Q: One aromatic ring stands out at this site: a phenylalanine on a helix of a PadR-like family transcriptional regulator from Eubacteriales, with charged residues all around it. A nanobody is set against that helix through its three binding loops. These are the two chains.

Target sequence: MADFENQLKKGILSMLVLKLLKEKDMYGYEIIQKLEELSEGYHSLKEGTLYPMLYKFEDKGWVESYKVSFDEERKIPRKYYKITEHGKIEAFNQDMAWHILNEKTNKVLKYIDNKGGGNL

Starting nanobody: EVQLVESGGGLVQPGGSLRLSCAASGFTIRHFRIAWFRQAPGKEREGVSGIASELGSTYYADSVKGRFTISSDNAKNTVYLQMNSLRPEDTAVYYCARMIYFRRNSIPPELVEYWGKGTLVTVSS

Predicted complex (target, then binder):
């Protein structure tokens, strides 16, 4: 069922977007492109998912935004997102939580695999 | 398997210096909060210093501020504790630990996920 996989991906996307913004400021489409590229298409983030997330990040003070105007008056300015100091702390905490979750989940799975393989 | 191995303990005179090392294996220290604890004879383990290296943040107990410096080398997966101006009351077994969390003003031992085996520091004439 794709629903379980989608729930897992949702729980991780916040961490991934924040960590991308730790590397440099990005505009929304750039975030989508970079995430897809680095994940080999596994994380295919849509604008309808990304922008509500970025709004929430701004509301929580994890991210700020600014517009960059081109020298040419007629071009549409791009809205860039920048991680704040509070956002860097949040990114670290989410990253640590992911690593702990992975370690503990794998301990349970290894126990189950060994018990099933050892005596059954 | 997660392991933390301390080294660098020994006998030193008051006013002297030692550098402790904590070599980590089975995980990457940059993703975690790492701390030093100590346990003096007849006392409970107490938090001494902590580091979240990717954040650039450090913590020091009041009793060691200005004398001890915690640092990390992510390439070597190692955390260090530089101890200067050592006093007899710094005599203890020093433990490296991987933390679930730091509190703002403390490093409580109940929040330790993994302990190292300890290294003895003796400060004596």
């Amino acid at each position: 069922m794709a629903d379980f996989e989608n729930q897992l991906k949702k729980g991780i996307l916040s961490m991934l977007v924040l960590k991308l913004l730790k590397e440099k400021d990005m505009y929304g489409y750039e975030i989508i492109q970079k995430l897809e590229e680095l994940s080999e298409g596994y994380h295919s983030l849509k604008e309808g998912t990304l922008y509500p997330m970025l709004y929430k990040f701004e509301d929580k003070g994890w991210v700020e935004s600014y517009k960059v105007s081109f020298d040419e008056e007629r071009k549409i300015p791009r809205k860039y997102y920048k991680i704040t100091e509070h956002g860097k702390i949040e990114a670290f905490n989410q990253d640590m939580a992911w690593h702990i979750l992975n370690e503990k989940t794998n301990k349970v799975l290894k126990y189950i695999d060994n018990k099933g393989g050892g005596n059954l | 398997e997660v392991q933390l191995v301390e080294s660098g303990g020994g006998l030193v005179q008051p006013g002297g210096s030692l550098r402790l090392s904590c070599a980590a294996s089975g995980f990457t220290i940059r993703h975690f909060r790492i701390a030093w604890f100590r346990q003096a004879p007849g006392k409970e383990r107490e938090g001494v210093s902590g580091i979240a290296s990717e954040l650039g943040s450090t913590y020091y107990a009041d009793s060691v501020k200005g004398r001890f410096t915690i640092s990390s080398d992510n390439a070597k997966n190692t955390v260090y504790l530089q101890m200067n101006s050592l006093r007899p009351e710094d005599t203890a077994v020093y433990y490296c630990a991987r933390m679930i969390y730091f509190r703002r003003n403390s490093i409580p031992p109940e929040l330790v996920e993994y302990w190292g085996k300890g290294t003895l520091v003796t400060v004596s004439s």

What does the starting interface look like?

A: The ring is the target's Phe92, and numbering runs sequentially along each chain. Every structure and every binding effect discussed here is computed, not measured in a laboratory. In the nanobody's first loop, His31 hydrogen-bonds to the target's Asp95 and packs against Asp95 and His99, Phe32 lies on Met96 and His99, and Arg33 covers Phe92 and hydrogen-bonds to Asn93. In the second loop, Ala52, Glu54 and Leu55 all touch Phe92; Leu55 also reaches Ile89, while Glu54 pairs with Lys19 and Lys22 but sits near the like-charged Asp95. In the third loop, Arg98 pairs with Glu103 and Glu113 with Lys104. This design is the first reference, meaning the best so far.

Q: Take a variant with three replacements: Phe27Glu and Phe32Ile in the first loop, Arg98Gln in the third. How does it compare with the reference?

A: It is predicted to weaken binding, so the reference stays. Phe27 only grazes the target's Glu103, Phe32 packs on Met96 and His99, and Arg98 holds a salt bridge to Glu103. The variant's pose is too uncertain to read new contacts. Losing a positive charge and gaining a negative one near Glu103 probably hurts, but the three effects cannot be separated.

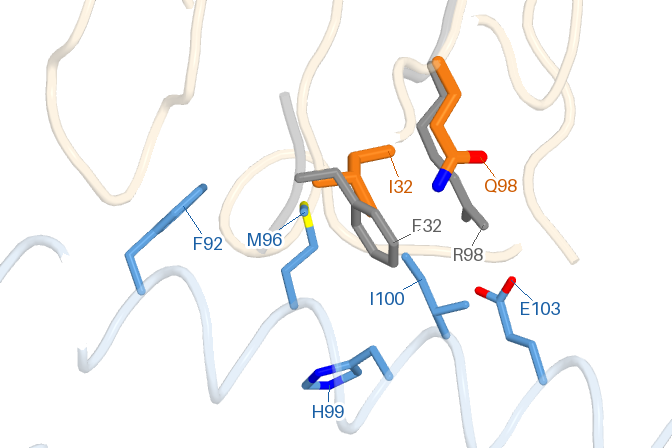
Binder replacements Phe32Ile and Arg98Gln near target Phe92, Met96, His99, Ile100 and Glu103; old side chains are gray, new ones orange, target residues blue. Each close-up shows one of several predicted models, with close polar atoms joined by dashes; the text follows the consensus of the predictions, so the two can differ.

Q: What about Phe27Gln alone, which puts a neutral polar side chain at that first-loop position?

A: This too is predicted to destabilize the complex, and it is not carried forward. The original ring has only a marginal contact with the target's Glu103, and the variant has no reliable pose. So slight a contact does not explain the loss.

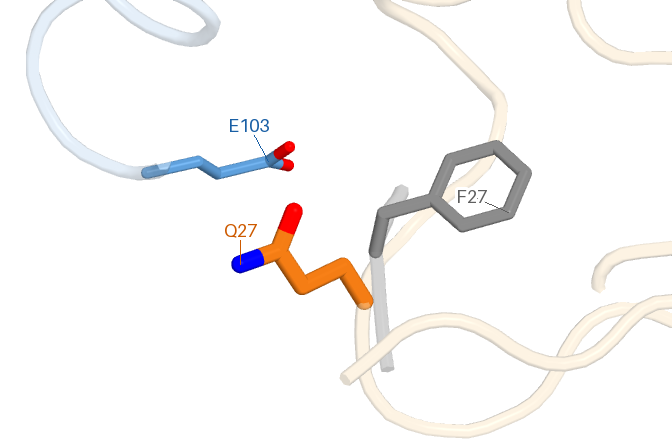
Binder replacement Phe27Gln near target Glu103.

Q: Leu55, in the second loop, packs on the target's Ile89 and Phe92. Suppose it becomes another flexible hydrophobic residue, Leu55Met?

A: Binding is predicted to weaken, and the reference is unchanged. Methionine is also nonpolar, so hydrophobicity alone does not seem to be enough here; the shape of leucine may matter. The model does not place the variant confidently, so its contacts cannot test that idea.

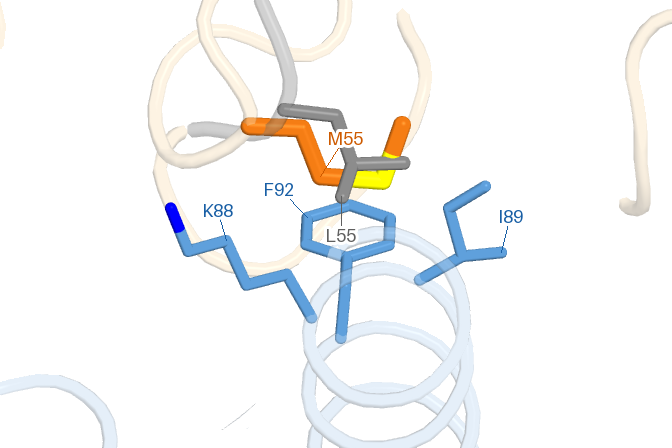
Binder replacement Leu55Met near target Lys88, Ile89 and Phe92.

Q: Arg98, in the third loop, faces the target's Glu103. What does Arg98His do by itself?

A: The variant is predicted to weaken binding, and arginine stays. Arginine is reliably positive, whereas histidine is often neutral, so a weaker pairing with Glu103 is a plausible cause. No trustworthy pose is available to show what His98 does instead.

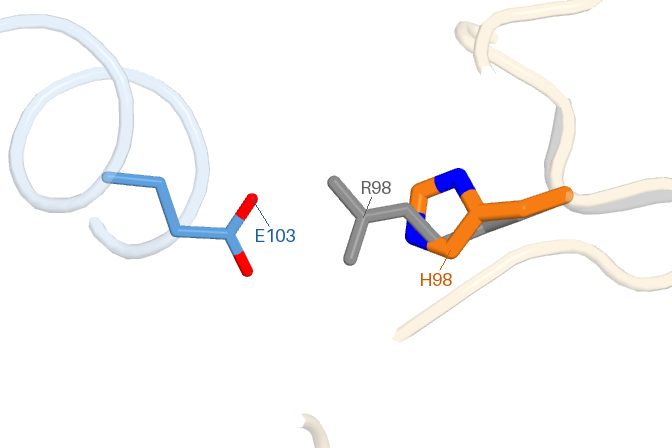
Binder replacement Arg98His near target Glu103.

Q: Glu54 has attractive partners in Lys19 and Lys22 and an unfavorable neighbor in Asp95. What if Glu54Thr removes the charge?

A: Predicted binding is essentially unchanged, and the reference keeps Glu54. Thr54 still packs on the target's Phe92, but the salt bridges to both lysines disappear, as does the like charge near Asp95. Those losses and that relief may roughly cancel.

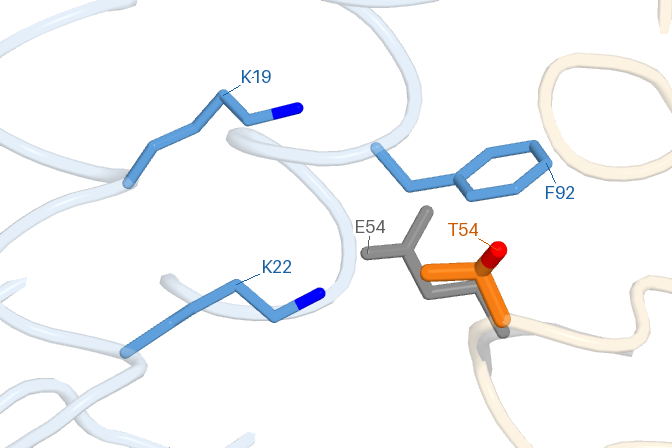
Binder replacement Glu54Thr near target Lys19, Lys22 and Phe92.

Q: Now two hydrophobic residues change shape together: Phe32Ile in the first loop and Leu55Ile in the second.

A: The pair is predicted to destabilize the complex, so neither replacement is kept. Phe32 gives an aromatic surface to the target's Met96 and His99, and Leu55 covers Ile89 and Phe92. Isoleucine is nonpolar but has no ring, which may cost contact at position 32. The new pose is unclear, and the variant does not say which replacement matters more.

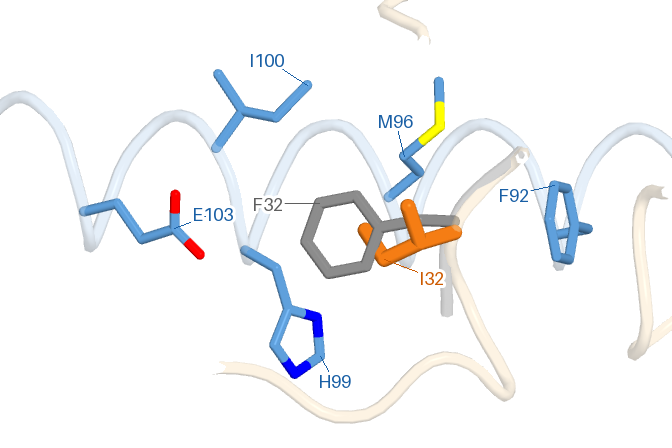
Binder replacement Phe32Ile near target Phe92, Met96, His99, Ile100 and Glu103.

Q: Glu113, late in the third loop, pairs with the target's Lys104 but lies close to Glu103. Does Glu113Phe help by removing the charge?

A: No; it is predicted to weaken binding, and Glu113 remains. Phenylalanine cannot form the salt bridge to Lys104, and that loss probably outweighs any relief near Glu103. How the ring would sit is not confidently modelled.

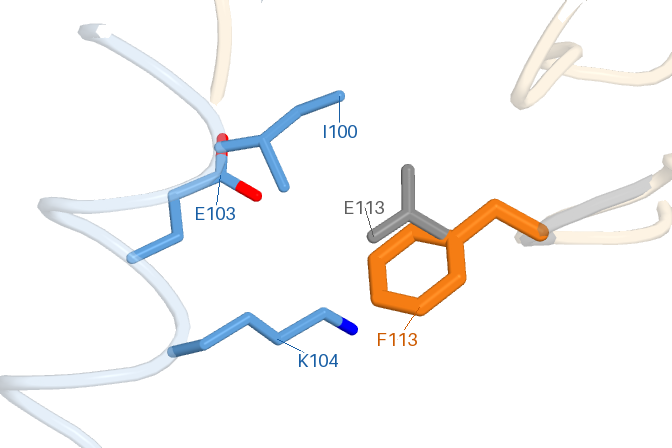
Binder replacement Glu113Phe near target Ile100, Glu103 and Lys104.

Q: Consider His31Thr in the first loop together with Glu54Tyr in the second.

A: The double variant is predicted to weaken binding and is set aside. His31 both hydrogen-bonds to the target's Asp95 and packs on His99, while Glu54 pairs with Lys19 and Lys22. Threonine lacks the histidine ring and tyrosine lacks the negative charge, so either could contribute. With no dependable pose, the blame cannot be divided.

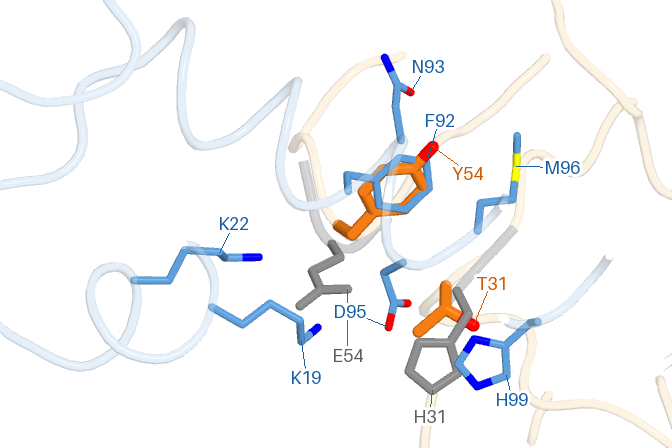
Binder replacements His31Thr and Glu54Tyr near target Lys19, Lys22, Phe92, Asn93, Asp95, Met96 and His99.

Q: And His31Asn alone, which keeps a polar side chain opposite Asp95?

A: It is predicted to destabilize the complex, leaving the reference in place. Asparagine can hydrogen-bond but has no aromatic ring, so poorer packing against the target's Asp95 and His99 is a reasonable inference. The variant's own contacts remain unresolved.

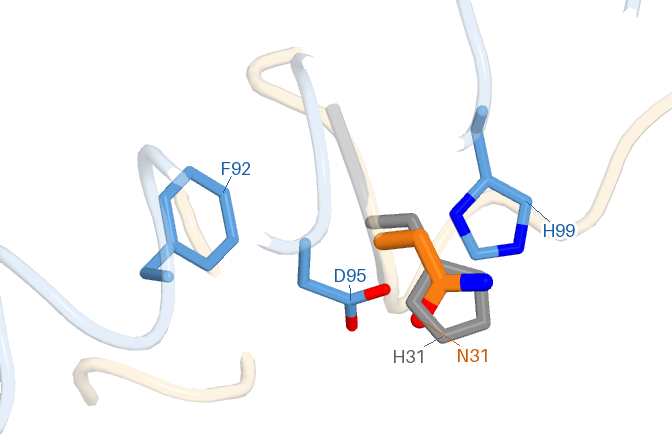
Binder replacement His31Asn near target Phe92, Asp95 and His99.

Q: Ala52 is a small second-loop residue resting on Phe92. Could Ala52Tyr offer that ring a larger partner?

A: The prediction is weaker binding, so alanine stays. Tyrosine is far bulkier, and there may be no room for it beside the target's Phe92. The uncertain pose means that crowding is inferred, not seen.

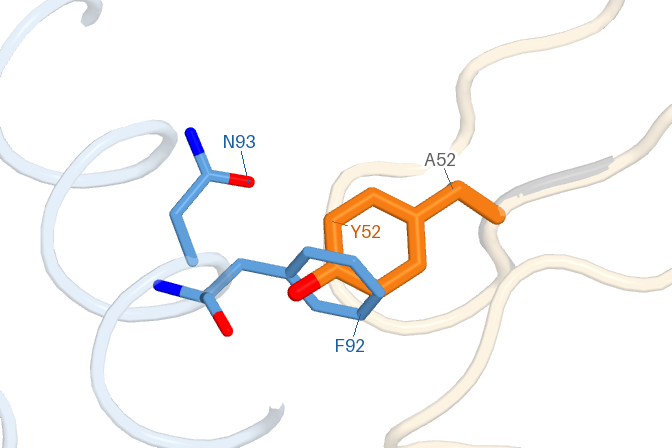
Binder replacement Ala52Tyr near target Phe92 and Asn93.

Q: Back to position 54, this time with Glu54Asn.

A: This variant is predicted to strengthen binding, and it becomes the reference. Asn54 keeps the packing on the target's Phe92, gives up the salt bridges to Lys19 and Lys22, and gains a hydrogen bond from its backbone to Lys22. It also removes the like charge near Asp95, but so does Thr54 without a gain; the new backbone contact may be part of the difference.

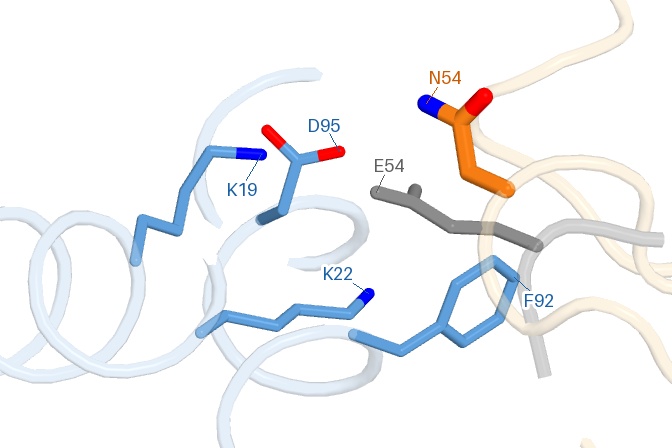
Binder replacement Glu54Asn near target Lys19, Lys22, Phe92 and Asp95.

Q: With Asn54 in place, try two third-loop replacements, Arg98Tyr and Ile100Asn.

A: Together they are predicted to weaken binding strongly, and neither is carried forward. Arg98 pairs with the target's Glu103, a charge interaction that tyrosine cannot replace. The binder's Ile100 merely brushes Met96, so its share is harder to judge, and no confident arrangement emerges for the variant.

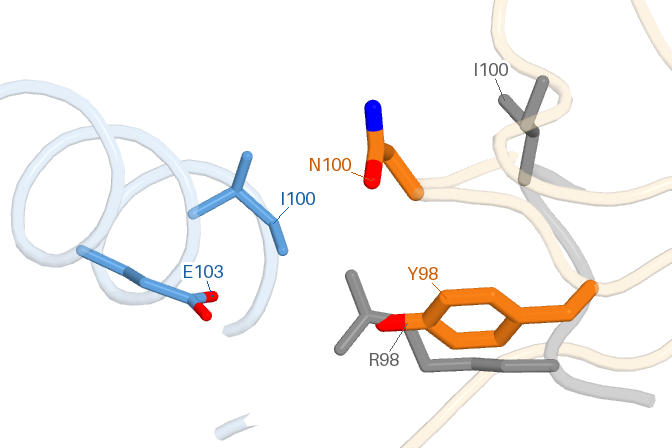
Binder replacements Arg98Tyr and Ile100Asn near target Ile100 and Glu103.

Q: The next variant changes neighbors in the same loop: Met99Pro and Ile100Phe.

A: It is predicted to stabilize the complex by a large margin, and both replacements enter the reference. Yet positions 99 and 100 still only graze the target's Met96. Elsewhere in the loop, Tyr101 now packs on Ala97 and Arg103 pairs with Glu90, while Arg98 comes near the like-charged Lys104. Proline is rigid, so a reshaped loop is one possible reason, but the direct contacts do not explain the size of the gain.

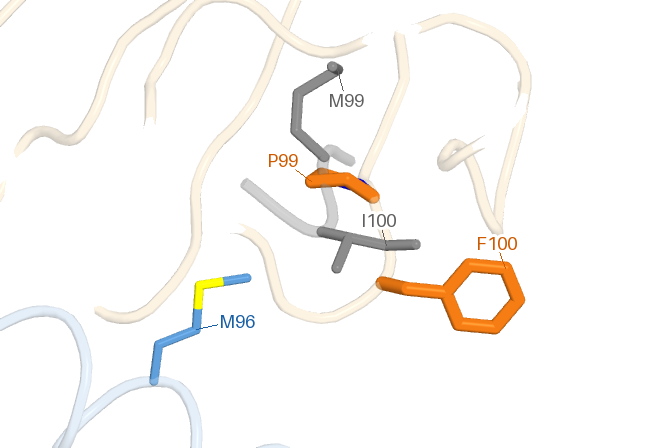
Binder replacements Met99Pro and Ile100Phe near target Met96.

Q: From that reference, what follows from Phe32Leu, Leu55Ile and Pro99Glu together?

A: Binding is predicted to weaken greatly, and all three are dropped. Phe32 now covers the target's Met96, His99 and Ile100, and Leu55 covers Lys88, Ile89 and Phe92; Pro99 touches only Met96, lightly. Replacing a ring with leucine may reduce packing, but the trio isolates no cause and its pose is unsettled.

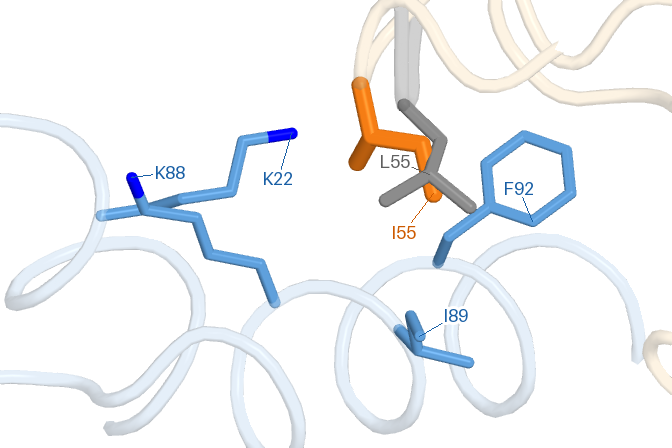
Binder replacement Leu55Ile near target Lys22, Lys88, Ile89 and Phe92.

Q: Another triple: Arg30Ser and Arg33Ala in the first loop, with Glu113Asp in the third.

A: This one is predicted to strengthen binding, and all three replacements join the reference. Ser30 still barely meets the target's Phe92. Ala33 gives up Arg33's contacts with Phe92 and Asn93 and packs on Met96, while the binder's Phe102 now packs on Phe92 and makes a backbone hydrogen bond to Asn93. Arg104 gains a salt bridge to Glu85, and Asp113 keeps the one to Lys104, though near Glu103. Some contacts go: His31's packing on Asp95, Asn54's backbone bond to Lys22 and Tyr101's packing on Ala97. The smaller Ala33 may make room for Phe102, but credit belongs to the set.

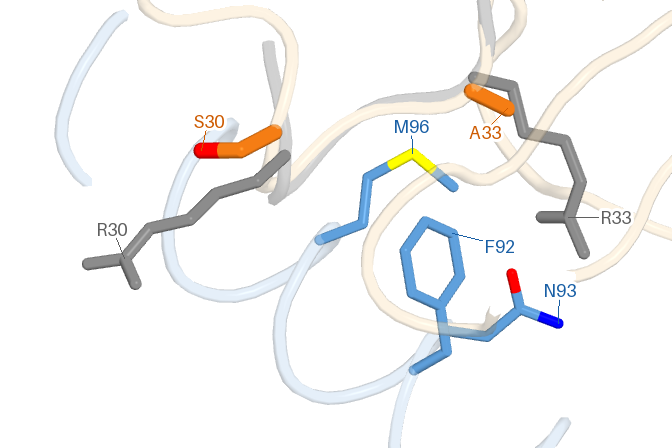
Binder replacements Arg30Ser and Arg33Ala near target Phe92, Asn93 and Met96.

Q: Does more hydrophobic surface help, with Ala33Val and Arg104Phe?

A: Predicted binding stays about the same, so the reference keeps Ala33 and Arg104. Val33 packs on the target's Phe92 as well as Met96. Phe104 retains the contact with Ile89 but loses the salt bridge to Glu85. The added packing and the lost charge pair may offset each other.

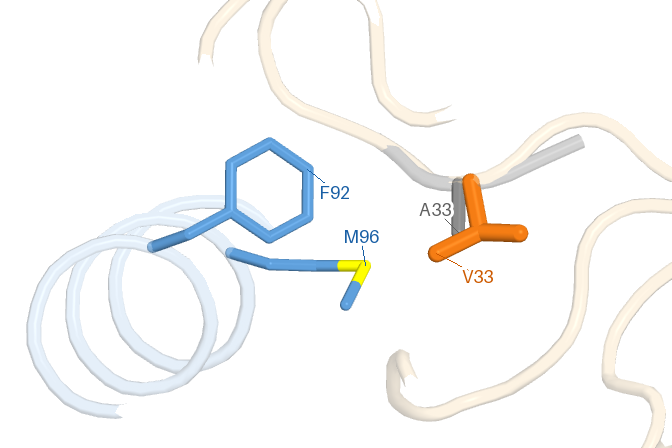
Binder replacement Ala33Val near target Phe92 and Met96.

Q: Next come three tyrosines: Phe27Tyr, Ala33Tyr and Arg98Tyr.

A: The variant is predicted to destabilize the complex severely, and none is kept. Tyr98 cannot supply the positive charge that Arg98 offers the target's Glu103, and Tyr33 is much larger than the alanine packed on Met96. Either may contribute, but the pose is not reliable enough to apportion the loss.

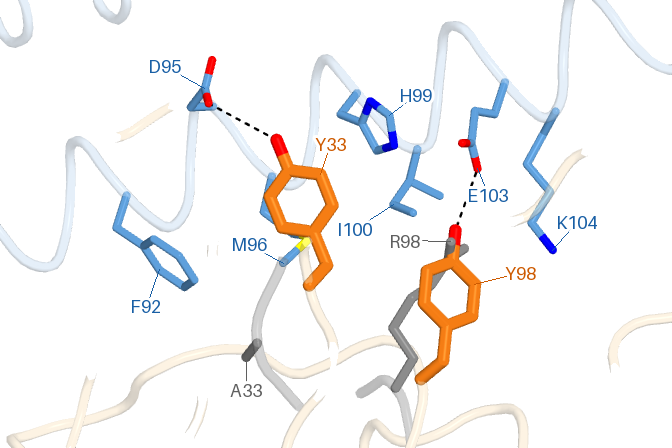
Binder replacements Ala33Tyr and Arg98Tyr near target Phe92, Asp95, Met96, His99, Ile100, Glu103 and Lys104.

Q: And Leu55Phe, Arg98Gln and Pro99Gly in combination?

A: Much weaker binding is predicted, and the reference stands. Leu55 covers the target's Lys88, Ile89 and Phe92, Arg98 pairs with Glu103, and Pro99 lightly touches Met96 and Ile100. Glutamine's lack of charge is a likely handicap, though the larger Phe55 and flexible Gly99 are changed at the same time. No clear pose separates them.

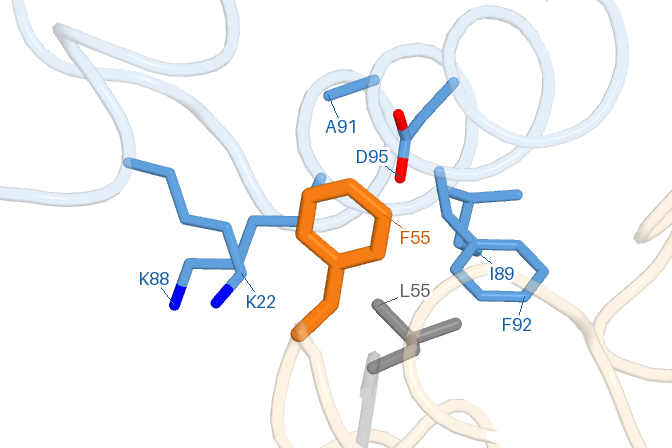
Binder replacement Leu55Phe near target Lys22, Lys88, Ile89, Ala91, Phe92 and Asp95.

Q: Which design is best overall, and what does it carry?

A: It is the reference with Arg30Ser, Arg33Ala, Glu54Asn, Met99Pro, Ile100Phe and Glu113Asp, predicted to bind far more strongly than the starting design.

Best design: EVQLVESGGGLVQPGGSLRLSCAASGFTISHFAIAWFRQAPGKEREGVSGIASNLGSTYYADSVKGRFTISSDNAKNTVYLQMNSLRPEDTAVYYCARPFYFRRNSIPPELVDYWGKGTLVTVSS

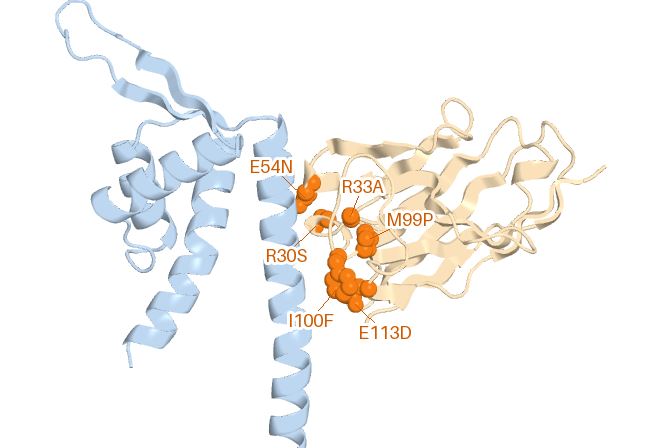
The whole final complex, with the target pale blue, the binder pale orange and the side chains that differ from the start shown as orange spheres.

Q: What, then, does this target want from a binder?

A: The predictions favor a snug nonpolar cover over the target's Phe92, Ile89 and Met96, framed by well-placed charges. Leu55 serves the first two; methionine alone is predicted to be worse there, and isoleucine and phenylalanine appear only in losing combinations. Position 52 favors small alanine over tyrosine. Position 33 tolerates alanine or valine, while tyrosine there is tested only alongside other changes.

Toward His99, the predictions favor an aromatic ring at 32, though its replacements are never tested alone, and histidine at 31, which also hydrogen-bonds to Asp95. Opposite Glu103, position 98 calls for arginine: histidine alone weakens predicted binding, and glutamine and tyrosine fare badly in company. Opposite Lys104, position 113 needs an acid; aspartate is acceptable within a winning set, phenylalanine is not. At 54, asparagine is favored over glutamate or threonine, so a salt bridge is not always worth keeping.

Pro99 and Phe100 are best kept as a pair, since their large benefit is not explained by direct contact. Phe27 also merits caution: glutamine weakens predicted binding there despite the faint contact. Above all, avoid uncharged residues at 98, bulk at 52, and the assumption that one hydrophobic side chain can stand in for another.